# Reshaping a minibinder against ribosomal protein uS15

The surface in question is a mostly helical face of small ribosomal subunit protein uS15 from Leptospira biflexa serovar Patoc, where hydrophobic side chains lie among many lysines and arginines.

The target sequence: MITKEQKQQIIATFGSKPNDTGSAEVQIALLDSRIKDLTEHFKANKKDFHSRRGLIAMVNQRKSLLEYLKRSNLESYKKLIEKLGLRK

The starting minibinder, 80 residues long: HRRRRLVARARRQLALSRRLLRAGALSETDAALYAVHAEGGDPDEMSDEEADLLEEMHGVFADFVEDEREEVEEALRRLQ

Modelled complex:
């Protein structure tokens, strides 16, 4: 899954300051990374319905935070979706 | 009849998600995520739990399409 080093890299890349764990940008990036990992796991374990529920919950969380970021800081939102590859 | 309608809707959403992926309006990861939830396509073998999860994912995808409507429509125009 996500290692401690990968988490710190995400915080450093998407945060506005060191150890910026509370920003919407960081939270979205962490969720996106977790969604990617779990989606790959689920491809190999398609009948793991508990993982399916968790995946849907994280997708909904990411969506909610993205909507918030879009309302509060449109430029940050645009940069973030490009960096994460959510749109070209 | 519920399960058959869910499977039919899942197939339409999957087809749209593949088009959006080609058009760049949907990431590879998100397209794979929707495909994983949509591929349980046998209504005669689908449990109530599977049906509930599929219906929840239908809502997630529908909300995405509506929330990003202008971008989705522009992306589909680019495919022509």
């Amino acid at each position: 899954m996500i290692t401690k080093e990968q988490k710190q890299q995400i915080i450093a890349t998407f945060g506005s300051k060191p150890n910026d764990t509370g920003s919407a940008e960081v939270q979205i990036a962490l969720l996106d990374s977790r969604i990617k990992d779990l989606t790959e796991h689920f491809k190999a374990n398609k009948k793991d319905f508990h993982s399916r529920r968790g995946l849907i919950a994280m997708v909904n969380q990411r969506k909610s935070l993205l909507e918030y970021l879009k309302r509060s800081n449109l430029e940050s939102y645009k940069k973030l979706i490009e960096k994460l590859g959510l749109r070209k | 009849h519920r399960r058959r309608r869910l499977v039919a809707r899942a197939r339409r959403q999957l087809a749209l998600s593949r088009r959006l992926l080609r058009a760049g309006a949907l990431s590879e990861t998100d397209a794979a995520l929707y495909a994983v939830h949509a591929e349980g396509g046998d209504p005669d073998e689908m449990s109530d739990e599977e049906a509930d999860l599929l219906e929840e994912m239908h809502g997630v995808f529908a909300d995405f399409v509506e929330d990003e409507r202008e971008e989705v429509e522009e992306a589909l125009r680019r495919l022509q």

All structures and effects on binding here are computed predictions, not measurements. Each mutant is built on, and compared with, the best design so far, called the baseline. Swaps are always in the binder.

## M57W and E71D

Both swaps lie in helix 3. The starting design cannot be placed reliably on the target, so the old residues have no assignable partners. The mutant is predicted to bind about as tightly as the baseline. It cannot be placed either, and neither swap is kept.

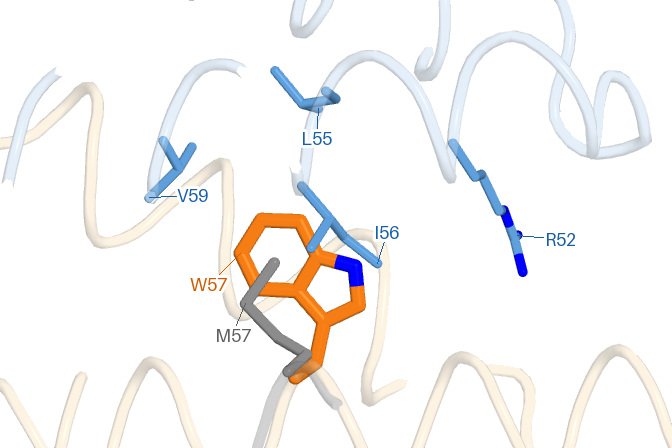
M57W near target R52, L55, I56 and V59, with the old side chain gray, the new one orange and target residues blue. Only one of the repeated predictions is pictured each time, with dashes for its possible hydrogen bonds; the description keeps to bonds found in a majority of the models.

## H37F

A helix 2 histidine, again without assignable partners, becomes phenylalanine. The predicted effect is a tighter hold. The binder now settles into a defined position, with F37 against target F42, L55, I56 and R52. A nonpolar ring plausibly suits this largely hydrophobic patch, and H37F enters the baseline.

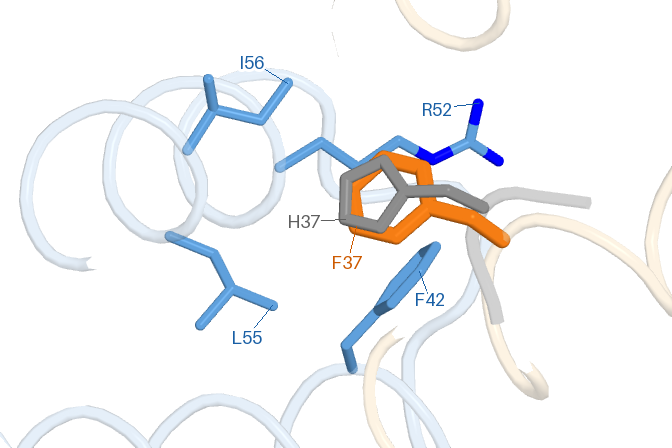
H37F with target F42, R52, L55 and I56.

## E49M and E68W

In helix 3, binder E49 rests on target F49, while binder E68 forms a salt bridge with target R87. Versus the baseline, this mutant is probably the weaker binder in the model. It no longer docks convincingly. Replacing a charge pair with a bulky ring may be responsible, but the swaps are not separated, and both are dropped.

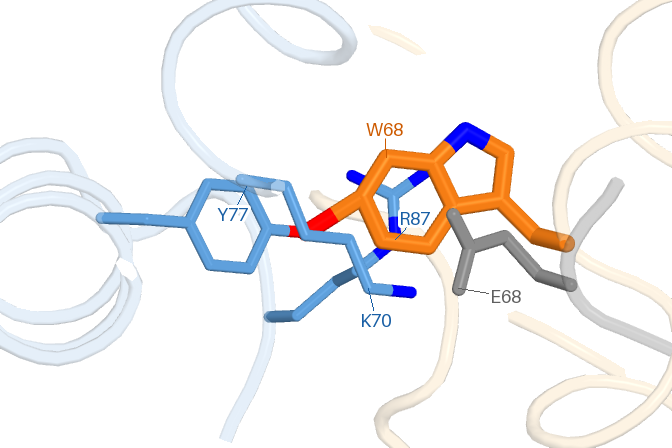
E68W with target K70, Y77 and R87.

## F37H and D63E

Binder F37, on the hydrophobic patch, reverts to histidine, and D63, which pairs with target K63 from helix 3, grows by one carbon. Binding is expected to stay about level with the baseline, which stands.

H37 trades the packing for a backbone hydrogen bond with target R52, while E63 keeps the salt bridge and also lies against target K63. The longer acid may compensate for the lost packing. In any case, phenylalanine is not indispensable in every background.

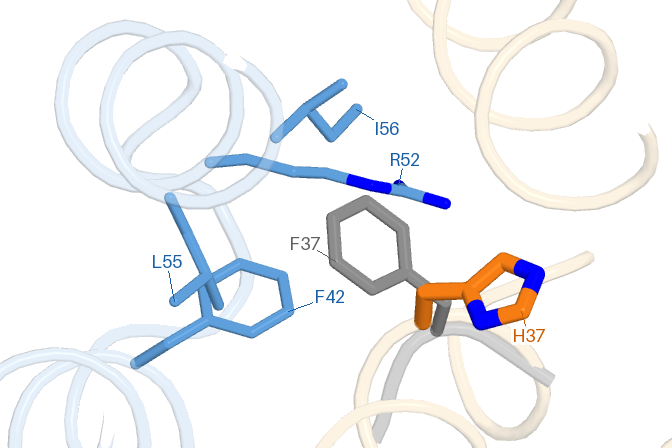
F37H with target F42, R52, L55 and I56.

## E56I and V60L

In helix 3, binder E56 leans on target I56, and V60 just grazes target V59 and N60. The modelled complex holds together far less tightly than the baseline. No reliable placement survives, so contacts cannot explain the loss, though crowding or the removal of a charge could contribute. The pair is discarded.

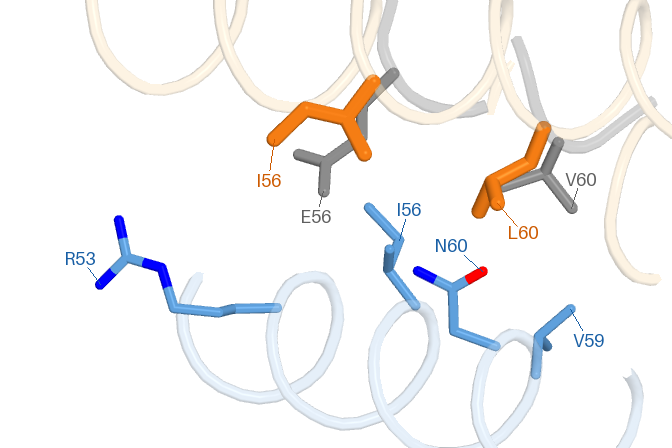
V60L and E56I with target R53, I56, V59 and N60.

## D67L

Binder D67, in helix 3, bridges to target K63 but also sits near the like charge of target E67. With leucine, the predicted hold is neither appreciably tighter nor looser. L67 lies against target E67 and makes a backbone hydrogen bond with target K70. Losing an attraction and a repulsion together may roughly cancel, and D67 stays.

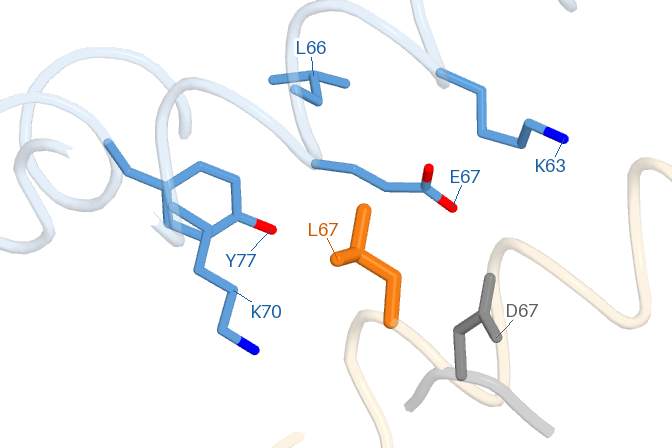
D67L with target K63, L66, E67, K70 and Y77.

## L33M, D63N and E68N

Binder L33, in helix 2, touches target L55 and V59, while D63 and E68 pair with target K63 and R87. The prediction makes this mutant probably the stronger binder, though only slightly.

M33 keeps the same partners, N63 only brushes target K63, and N68 stays against target R87 with a hydrogen bond. Flexible methionine may fit the patch better, but no single swap can take the credit. All three carry forward.

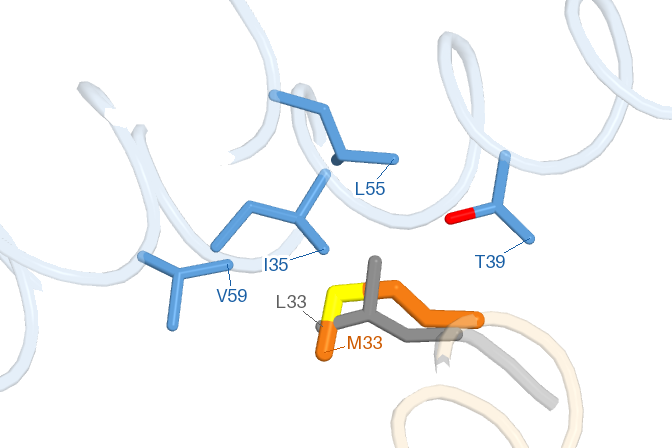
L33M with target I35, T39, L55 and V59.

## T29D

Binder T29, in helix 2, sits against target K36. With aspartate there, binding is expected to fall sharply, and the binder loses its defined position. An acid beside a lysine looks attractive, but target I35 and D32 are also nearby, so the likely cost is a charge pressed against nonpolar surface or another acid. T29 remains.

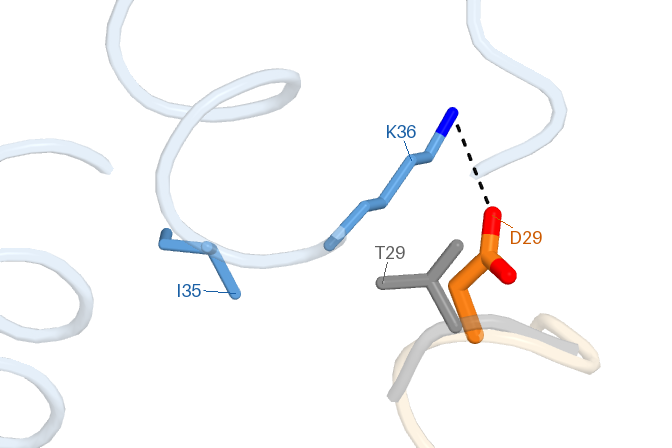
T29D with target I35 and K36.

## A35S and G59R

Neither binder A35, in helix 2, nor G59, in helix 3, has a lasting partner on the target. The computed complex is about as tight as the baseline. The new side chains find no steady partners either, which may explain the tie despite some shifts elsewhere. The baseline is unchanged.

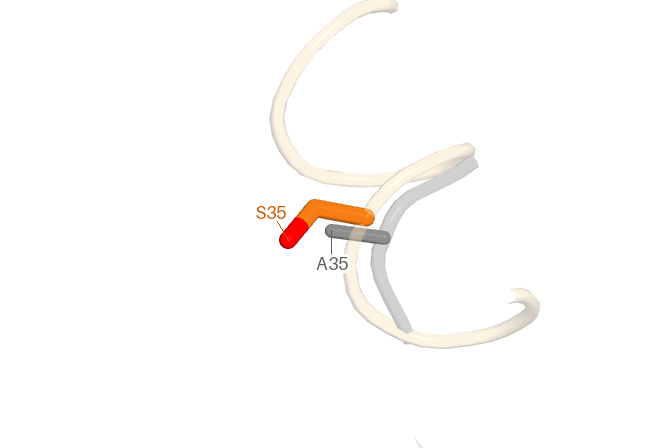
A35S, with no target residue close enough to draw.

## V36A and E49V

Binder V36, in helix 2, touches target F42 and K43, and E49 at this stage bridges to target R53. The predicted effect is a tighter hold, and both swaps join the baseline.

A36 keeps both neighbours and adds a backbone hydrogen bond with target K46, while V49 rests on target F49. Alanine may let the helix approach more closely, and valine may suit the aromatic ring; either could account for the gain.

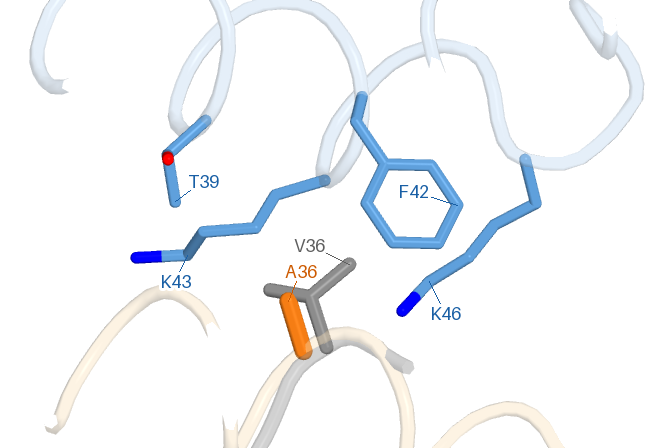
V36A with target T39, F42, K43 and K46.

## E50H and V72I

In helix 3, binder E50 bridges to target K47 and R52 and touches target F49, whereas V72 has no regular contact. Versus the baseline, the mutant is modelled as probably the weaker binder. H50 lies against target F49 and R52 and hydrogen-bonds to the arginine, but both salt bridges vanish. A mostly neutral ring seems a poor substitute for an acid here. Neither swap is kept.

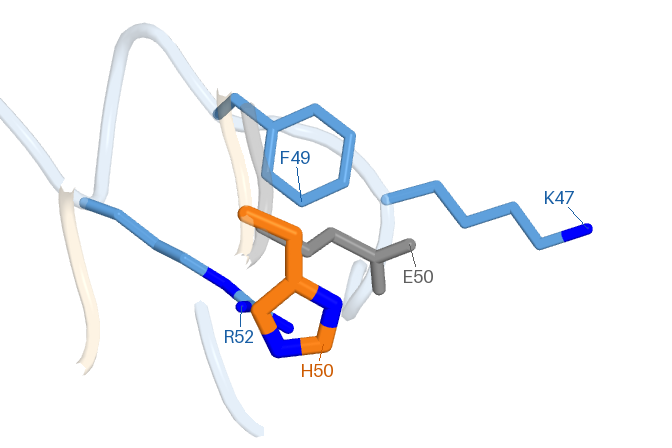
E50H with target K47, F49 and R52.

## M33A, V49E and N63D

Binder M33 covers target L55 and V59, V49 touches target F49, and N63 skims target K63. Binding is expected to drop far below the baseline, and the mutant has no dependable docking position. E49 and D63 both appear in earlier docked designs, so suspicion falls on the nonpolar bulk removed by M33A, although that swap is not isolated. All three are dropped.

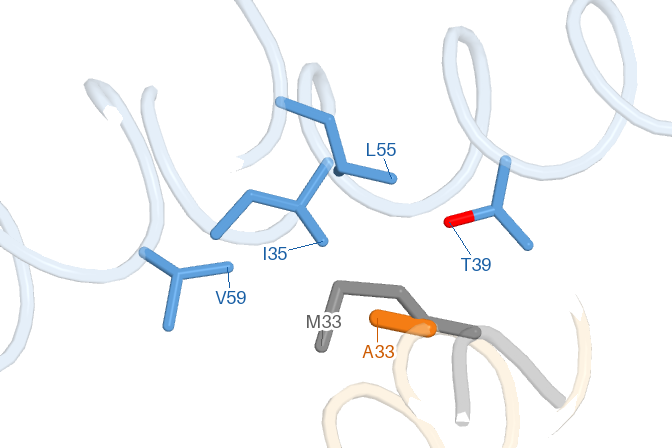
M33A with target I35, T39, L55 and V59.

## T29M and S47L

Binder T29 now touches target I35 and K36, and S47, in a loop, scarcely reaches target F49. The predicted complex is less tight than the baseline, which stands.

M29 extends to target D32 as well, and L47 settles on target F49. However, binder E50 loses its bridge to target R52, and binder E56 and M57 leave target I56. The larger side chains may gain local contact by displacing helix 3.

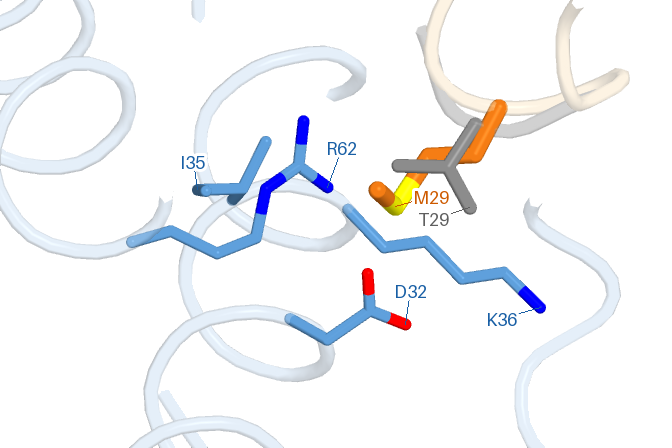
T29M with target D32, I35, K36 and R62.

## F37M and L53F

Binder F37 occupies the hydrophobic patch, and L53, in helix 3, lies across target F49, R52 and R53. The computed effect is a much looser hold. M37 retains only target L55 and I56, while F53 retains target F49 and R53. Target R52 thus loses both neighbours, along with its bridge to binder E50. A disrupted core is the likely cause, and the pair is set aside.

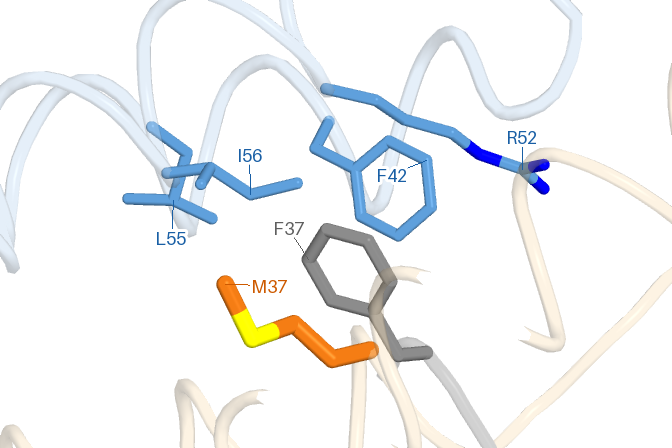
F37M with target F42, R52, L55 and I56.

## M33Y and L53D

Binder M33 contacts target L55 and V59, and L53 contacts target F49, R52 and R53. This mutant is probably the weaker binder by a slight predicted margin, and is not kept.

Y33 adds target I35 and T39, and D53 bridges to both arginines, yet binder T29, A36 and E50 each lose some packing. The cost of accommodating a larger ring or desolvating an acid may outweigh the new interactions.

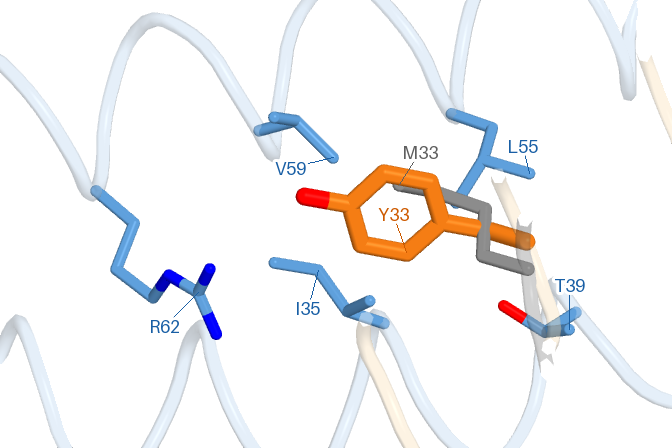
M33Y with target I35, T39, L55, V59 and R62.

## H58N and G59R

Binder H58 and G59, in helix 3, make no persistent contact with the target. With both swapped, binding is expected to increase, and the mutant becomes the baseline.

Neither new residue engages the target steadily, though binder L53 replaces M57 against target I56. The contacts do not really explain the gain. Replacing glycine could steady the helix, but G59R gives no benefit alongside A35S, so it cannot be credited alone.

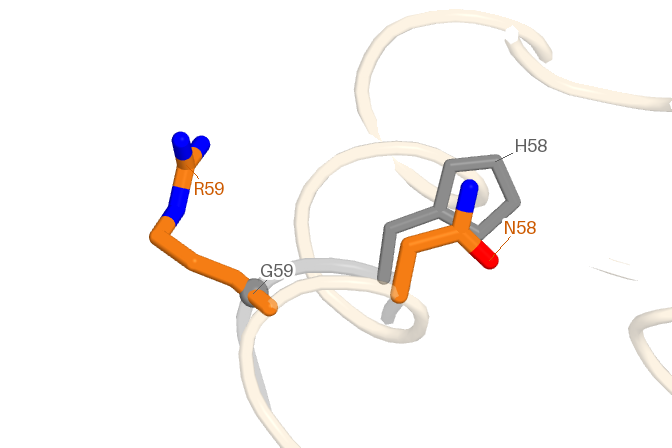
H58N and G59R, with no target residue close enough to draw.

## What this surface asks of a binder

The best design carries L33M, V36A, H37F, E49V, H58N, G59R, D63N and E68N. It is predicted to bind far better than the start, with moderate confidence in the modelled interface.

Its sequence: HRRRRLVARARRQLALSRRLLRAGALSETDAAMYAAFAEGGDPDEMSDVEADLLEEMNRVFANFVEDNREEVEEALRRLQ

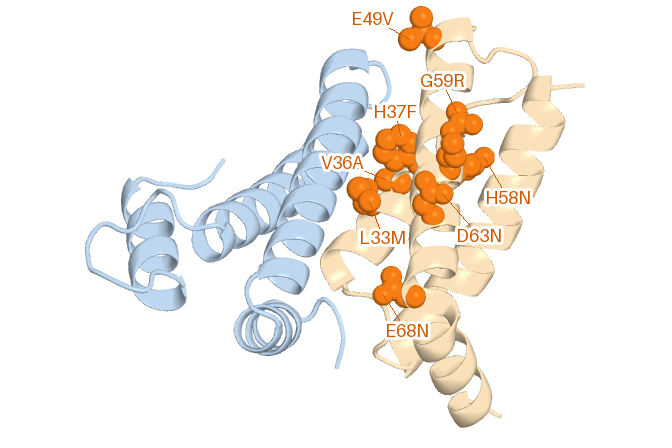
The final complex, with the target pale blue, the binder pale orange and side chains that differ from the start as orange spheres.

The predictions favor a nonpolar core on binder helix 2: phenylalanine at 37 against target F42, R52, L55 and I56, a medium-sized hydrophobe at 33 on target L55 and V59, a small residue at 36, and threonine at 29. On helix 3, they favor valine at 49 on target F49, an acid at 50 near target R52, and leucine at 53 across target R52, R53 and I56. Polar contacts complete the modelled rim: binder D30 and D67 pair with target R62 and K63, binder N68 and E71 engage target R87, and the backbone of binder G24 bonds to that of target K88.

The clearest thing to avoid is aspartate at binder position 29. On the less certain evidence of combined swaps, the predictions also disfavor alanine at 33, methionine at 37 with phenylalanine at 53, removal of the acid at 50, and added hydrophobic bulk at 29 and 47, at 56 and 60, or at 68. A new local contact is worth little if it unsettles the rest of the interface.